Mutating a minibinder against a Nitrosomas thioredoxin-family protein

The binder covers a largely nonpolar surface on a thiol-disulfide isomerase/thioredoxin from Nitrosomonas. The patch includes the tryptophan and prolines of the WCPPC motif, a neighbouring methionine-bearing loop, and a stretch of exposed backbone near the C-terminus, with charged residues around the edge.

Target sequence: MKRITILISIILSLFSTVSHAEHLDQTSSSCHLTTLDGSSTYDLQELKGKVVYMDFWASWCPPCAKSFPFLNQLNSDLKDKGLHVIGVNLDEKIADAQDFLAKHPAGFSIVADPSKQCAKGLEVMAMPTSYLIDRQGNIRHVHQGFLPGESEKLRALITQLVMEP

Starting minibinder, 65 residues: DDDDYDRYHFAFRNRNRGKYYYFEVDEEDLDDLFALIRLANEEDDDDVEERLERFRRRMRRRRRR

Predicted structure:
Amino acid sequence: MKRITILISIILSLFSTVSHAEHLDQTSSSCHLTTLDGSSTYDLQELKGKVVYMDFWASWCPPCAKSFPFLNQLNSDLKDKGLHVIGVNLDEKIADAQDFLAKHPAGFSIVADPSKQCAKGLEVMAMPTSYLIDRQGNIRHVHQGFLPGESEKLRALITQLVMEP
Amino acid sequence: DDDDYDRYHFAFRNRNRGKYYYFEVDEEDLDDLFALIRLANEEDDDDVEERLERFRRRMRRRRRR
């Protein structure tokens, strides 16, 4: 009986999942933001080098109102450490957004997505939805909804990103 | 308000139906919610709308257990 010994070389293929930056998917190519009245453009590229917390909101969104105190506190505490908080408005009528802001003052930047293309490109389906963007422009976290008990964990994550080069 | 400490709060506008929804959901239900929302955004379908309404009512009842 001939026994054929086949030496099978096991090649350990370490498939390194290259974490591709979602930089292209979150690029400003679809985020044509404006001032709330639509009179001027707002260029996200000017925020390179900062950590950006971008929150989508509308006046008809009750949980968006609940998140504003947290956003104000983040902005107040971390602005000088390189955080830039942006509230992106999705209302159809500027008057509705203005009424909301009169009741819920924002100490952070307020802009608009009048074409809705920024929200569409980022797949904003419900509000509030927030994007935590590092200094290189990579989306590091998508925060969906308002969770009263998660504020400290989210702040810790934001603080960690602010400490990164 | 304090009873909802561990629940996610969302607002959704069904643009096909001109309706507004307010959701309060546990983390375990987020995937199911967003699957329905995605379907509602892509289709103007009475069945999808009824599933979305049924989901909302179920989440409200579950909170009282």

All structures and outcomes here are computed rather than measured, so even a plausible effect on binding remains a prediction.

The binder's first strand lies across the patch, with backbone hydrogen bonds from H9 to target F146 and from A11 to target M127. Its second strand sets Y20 against target W60 and Y22 against target P63, while F34, I37 and R38 of its first helix gather around target M125. Each trial mutates the best design so far, called the reference, and is compared with it.

Trial 1, L30K+F34Y, ranks higher than the starting design. On the first helix, K30 now brushes target Q144 where leucine made no steady contact, and Y34 rests on target M125 and Q144 as phenylalanine did. More polar side chains may suit the glutamine's surroundings, though neither mutation can be credited alone. Both enter the reference.

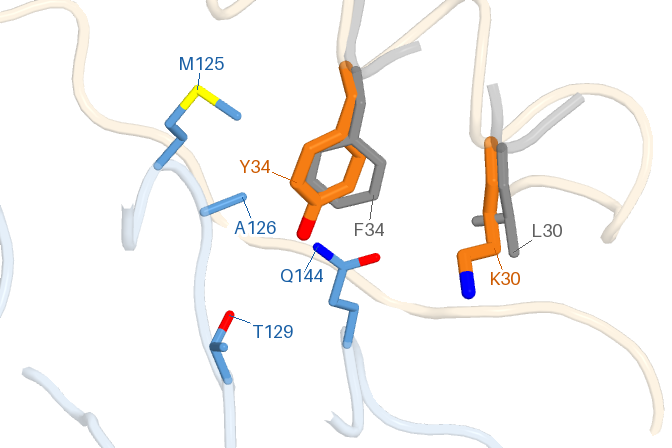
F34Y and L30K, with old side chains in gray, new ones in orange, and target M125, A126, T129 and Q144 in blue. Each close-up shows one of several predicted models, with close polar atoms joined by dashes; some don't hold up in repeat predictions, and the text doesn't count them.

Trial 2, R13Y+K30L, ranks lower. Tyrosine at first-strand position 13 lies against target W60 as arginine did, while the restored L30 loses the light contact with target Q144. The cost could come from that reversal or from giving up a cation beside the tryptophan ring.

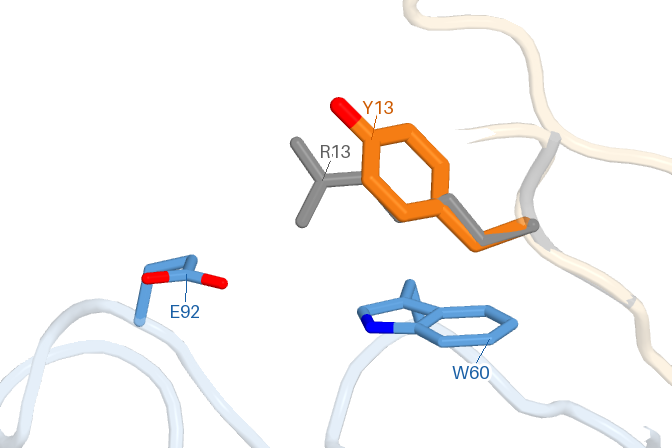
R13Y beside target W60 and E92.

In trial 3, Y34T is predicted to be harmful. Threonine only grazes target M125 and Q144, against which the tyrosine rested. A short, branched side chain probably cannot span the gap from the helix to the target.

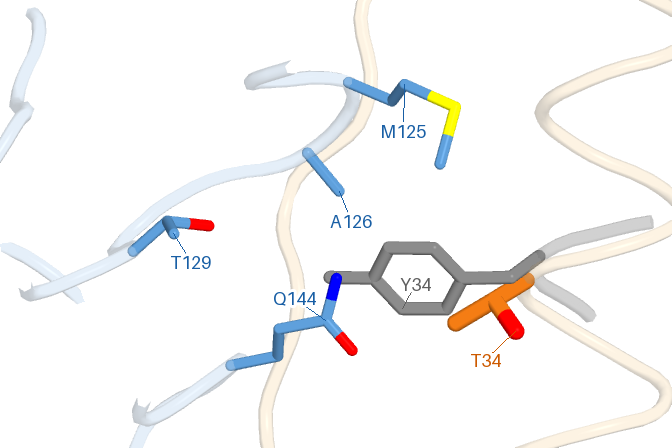
Y34T with target M125, A126, T129 and Q144.

Trial 4 makes F10W, which ranks worse. This first-strand residue still lies against target A126, Q144 and G145, and binder Y34 gains a hydrogen bond to the backbone of target E123. The contacts do not explain the drop, although the larger ring may be hard to accommodate so near the target's backbone.

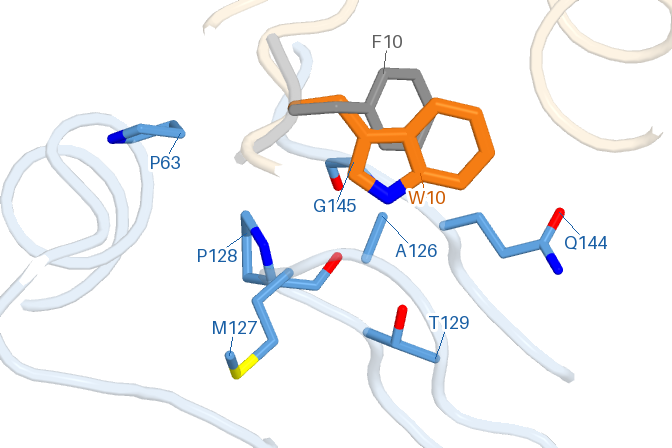
F10W among target residues including A126, M127, Q144 and G145.

F12I, in trial 5, is predicted to destabilize the complex greatly. The first-strand phenylalanine lightly touches target W60, M125 and A126, whereas isoleucine settles against A126 alone. The salt bridge from binder R15 to target E92 also disappears. A broad ring reaching between two target loops may matter more than its light contacts suggest.

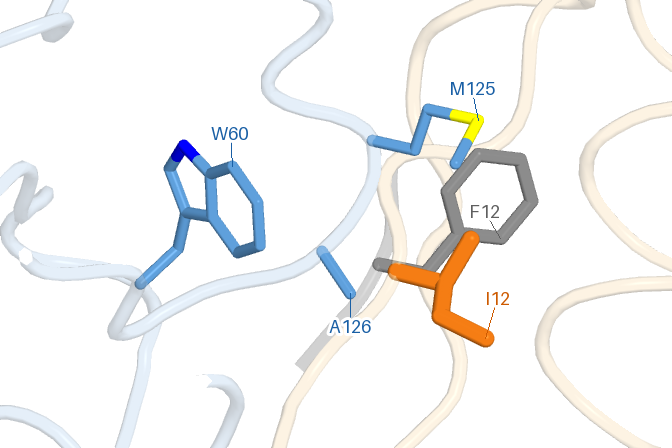
F12I with target W60, M125 and A126.

Trial 6, D6E, is predicted to be harmless, with no real gain, and is not kept. This loop residue trades a glancing contact with target L147 for a hydrogen bond to the backbone of target G149. Binder R15 again loses target E92, so either the changes offset each other or that salt bridge is worth little.

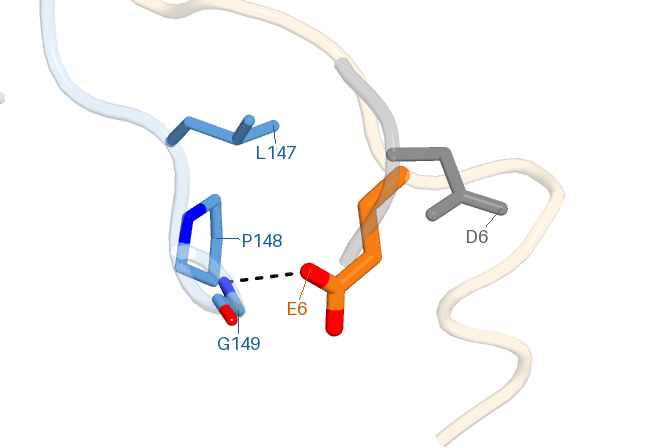
D6E near target L147, P148 and G149.

Trial 7 combines Y5N+H9S+A11F+Y22N and ranks far lower. N5 loses the loop's backbone hydrogen bond to target G149, and S9 keeps its backbone bond but leaves target P63. N22 gives up the hydrogen bond to target K66 and only skims the prolines. F11 adds contact with target P62 and binder Y8 gains a hydrogen bond to target E150, but binder F10 and Y20 come away from target A126 and W60, respectively. The losses are too scattered to assign to one mutation.

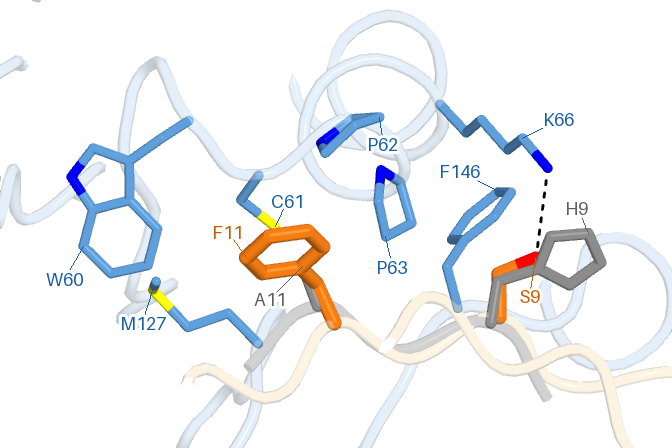
A11F and H9S with target residues including W60, C61, P62, P63 and F146.

With F12V+R38K, trial 8 ranks much worse. Valine, like isoleucine, rests only on target A126. K38 stays against target M125 but lacks arginine's salt bridge to target E123, and the bridge from binder R15 to target E92 goes too. The result fits a need for a ring at position 12, although the lysine may share the blame.

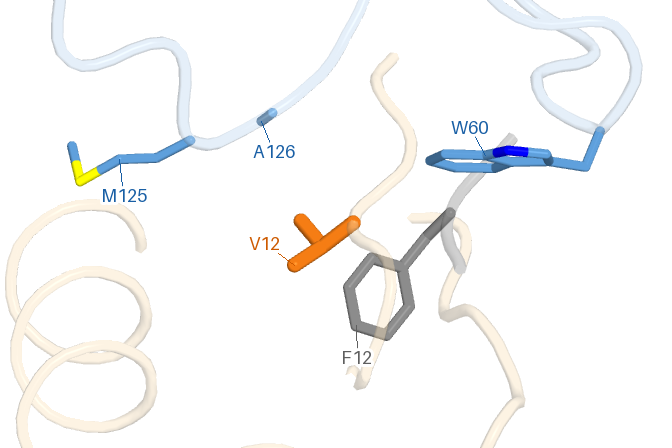
F12V beside target W60, M125 and A126.

Trial 9, D6E+F10V+F12R+I37V, is predicted to be very harmful. The variant cannot be placed reliably on the target, so its contacts are unknown. In the reference, F10, F12 and I37 all meet target M125 or A126, and shrinking two of them while charging the third plausibly disrupts that nonpolar cluster.

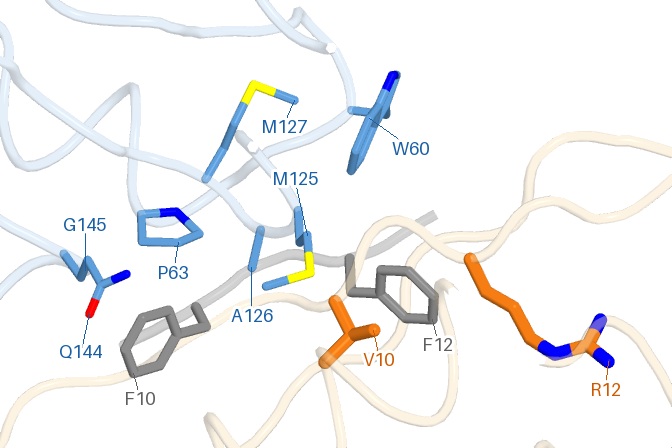
F10V and F12R, laid onto the earlier design's pose, with target residues including W60, M125, A126 and Q144.

Trial 10, R7Y+H9I+A11E+F12M, also ranks far lower, and its position on the target is uncertain. The reference has H9 against target P63 and A11 tucked among target W60, C61 and P63. Burying a glutamate there would probably be costly, but this combination does not isolate the effect.

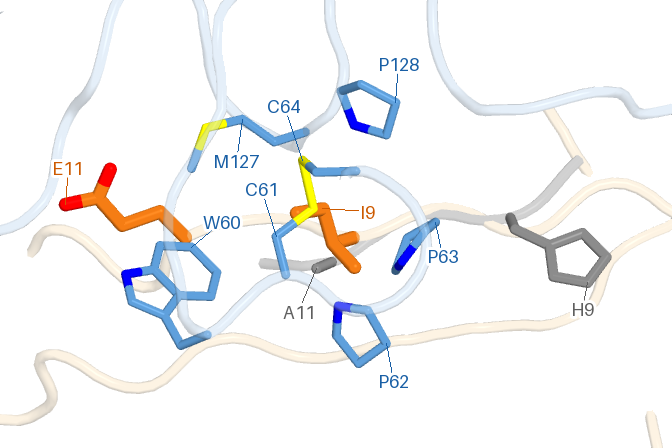
H9I and A11E, laid onto the earlier design's pose, with target residues including W60, C61, P63 and M127.

In trial 11, R38P is predicted to destabilize the complex severely. Proline still meets target M125, but the salt bridge to target E123 is gone, as is the one from binder R15 to target E92. Closer contact of binder F12 and Y34 with target A126 does not compensate. Lacking a backbone NH, proline may also distort the first helix.

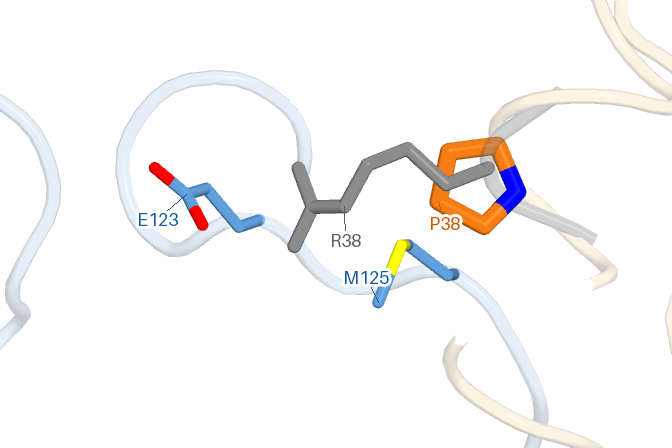
R38P with target E123 and M125.

Trial 12 pairs A11W+Y34H and ranks far worse. No dependable arrangement of the complex emerges. Tryptophan is probably too large for alanine's place beside target W60, C61 and P63, though histidine also replaces a ring that rested on target M125 and Q144.

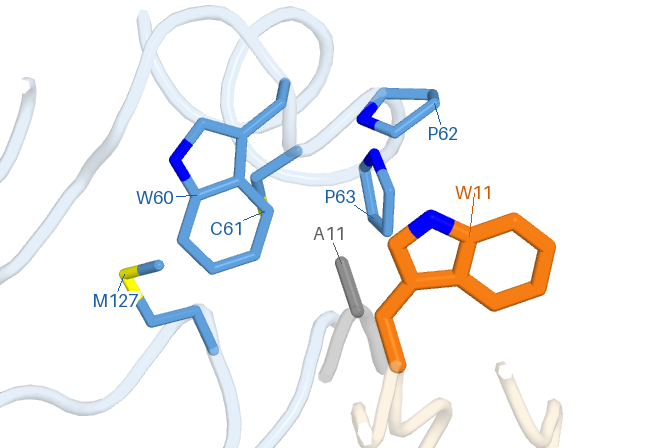
A11W with target W60, C61, P62, P63 and M127.

Y5D+R7Y+Y8P+F10I, trial 13, ranks lower. D5 loses the backbone hydrogen bond to target G149, Y7 remains peripheral, and P8 keeps contact with target L147. I10 rests on target A126 without the ring's hold on Q144 and G145, while binder Y22 and Y34 gain target P62 and A126, respectively. The lost bond and a proline in the first strand are both plausible causes.

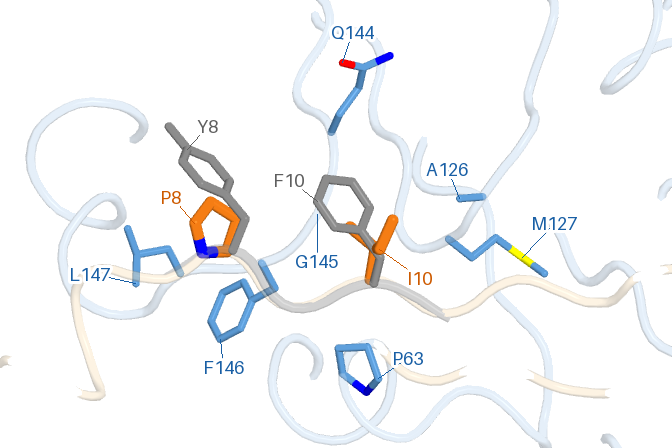
F10I and Y8P with target residues including A126, Q144, G145 and L147.

Trial 14, A11I, is predicted to be harmful. Isoleucine keeps the backbone bond to target M127 and the contacts with target W60 and C61, but leans on M127 in place of P63. Binder H9 also loses target P63, suggesting that extra bulk at position 11 pushes the strand off this proline.

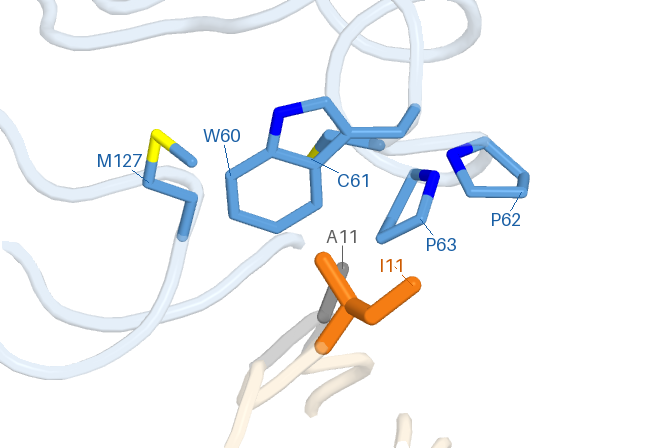
A11I among target W60, C61, P62, P63 and M127.

Trial 15 makes F10I alone, and it ranks better. The ring's close contacts give way to light ones with target P63, A126, M127 and G145. Meanwhile binder K30 gains a hydrogen bond to the backbone of target Q144, and binder Y34 reaches target A126, so the smaller residue may let the helix settle closer. The loss in trial 13 therefore probably involves the accompanying mutations. F10I joins the reference.

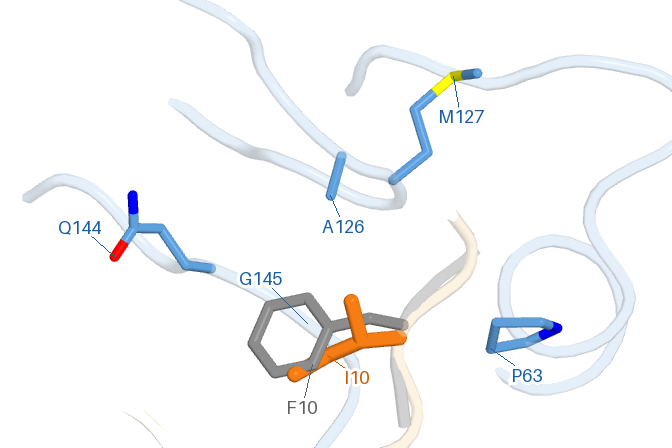
F10I with target P63, A126, M127, Q144 and G145.

In trial 16, D6K+I37L ranks worse than the new reference. Position 6 still grazes target L147, and position 37 still lies against target M125. Binder Y20 gains target P62, but binder K30 loses its bond to target Q144. Leucine may shift the helix, though the charge reversal in the loop could also contribute.

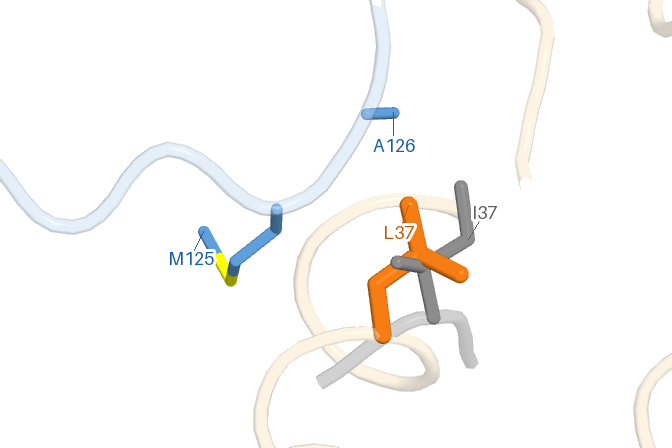
I37L beside target M125 and A126.

Y5E leaves the ranking about level in trial 17 and is not carried forward. Glutamate gives up tyrosine's contact with target P148 and G149 but preserves the backbone hydrogen bond to G149. That bond, absent with N5 and D5, may matter more than the ring.

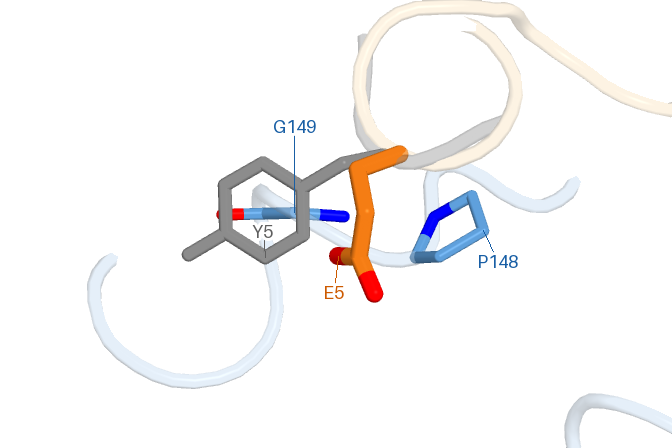
Y5E near target P148 and G149.

Trial 18, Y5E+R60K, is predicted to be harmless, and the reference stays as it is. E5 again keeps just its backbone bond. Binder position 60, on the second helix, has no steady target contact as either arginine or lysine, which fits the lack of effect.

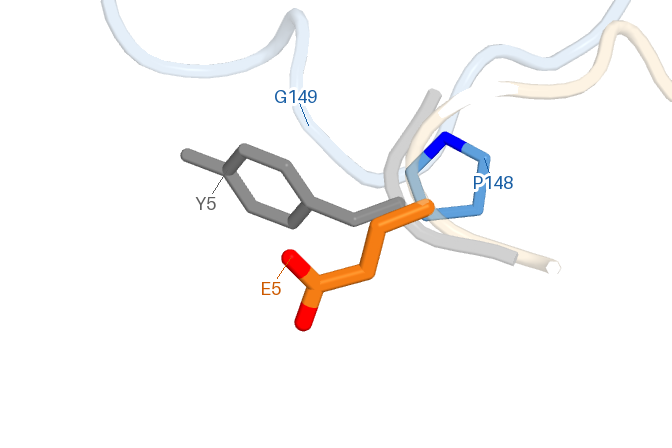
Y5E with target P148 and G149.

Trial 19, R7F+F12Y+Y22F+R57E, is predicted to be helpful. F7 keeps light contact with target F146, L147 and P148, as Y12 does with target W60, M125 and A126. F22 rests on target P62 where tyrosine covered both P62 and P63, and second-helix position 57 still makes no steady contact. Binder Y5 comes off target P148, and binder K30 loses its bond to target Q144. These contacts do not explain the gain, and no single mutation can claim it. All four are kept.

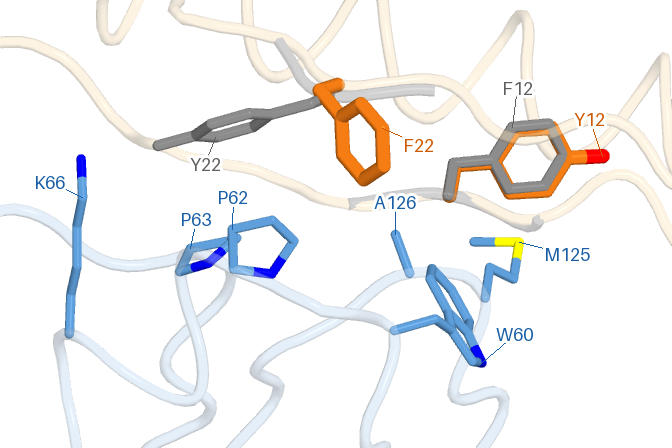
Y22F and F12Y with target W60, P62, P63, K66, M125 and A126.

The best design overall carries R7F+F10I+F12Y+Y22F+L30K+F34Y+R57E. It ranks far higher than the start, and its interface is predicted with confidence.

Final sequence: DDDDYDFYHIAYRNRNRGKYYFFEVDEEDKDDLYALIRLANEEDDDDVEERLERFRERMRRRRRR

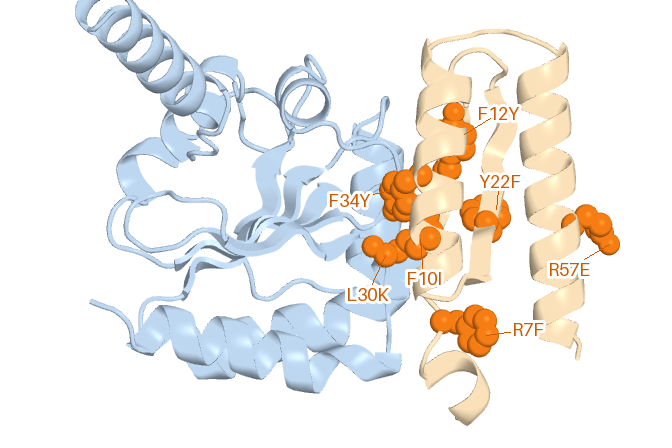
The whole final complex, with the target in pale blue, the binder in pale orange, and side chains that differ from the start as orange spheres.

Against this target, the predictions favor a strand and adjoining loop anchored by backbone hydrogen bonds from binder positions 5, 9 and 11 to target G149, F146 and M127. Along that strand they prefer a small alanine at 11, isoleucine over the larger rings at 10, and phenylalanine or tyrosine at 12. The best design also covers target W60 with R13 and Y20, the target's prolines with H9 and F22, and target L147 with Y8. On the helix, the favored set is tyrosine at 34 together with lysine at 30, isoleucine at 37 against target M125, and arginine at 38 paired with target E123. Glutamate is tolerated at binder position 5 or 6. The predictions argue against added bulk at 11, tryptophan at 10, branched aliphatic residues at 12, a short side chain at 34 and proline at 38.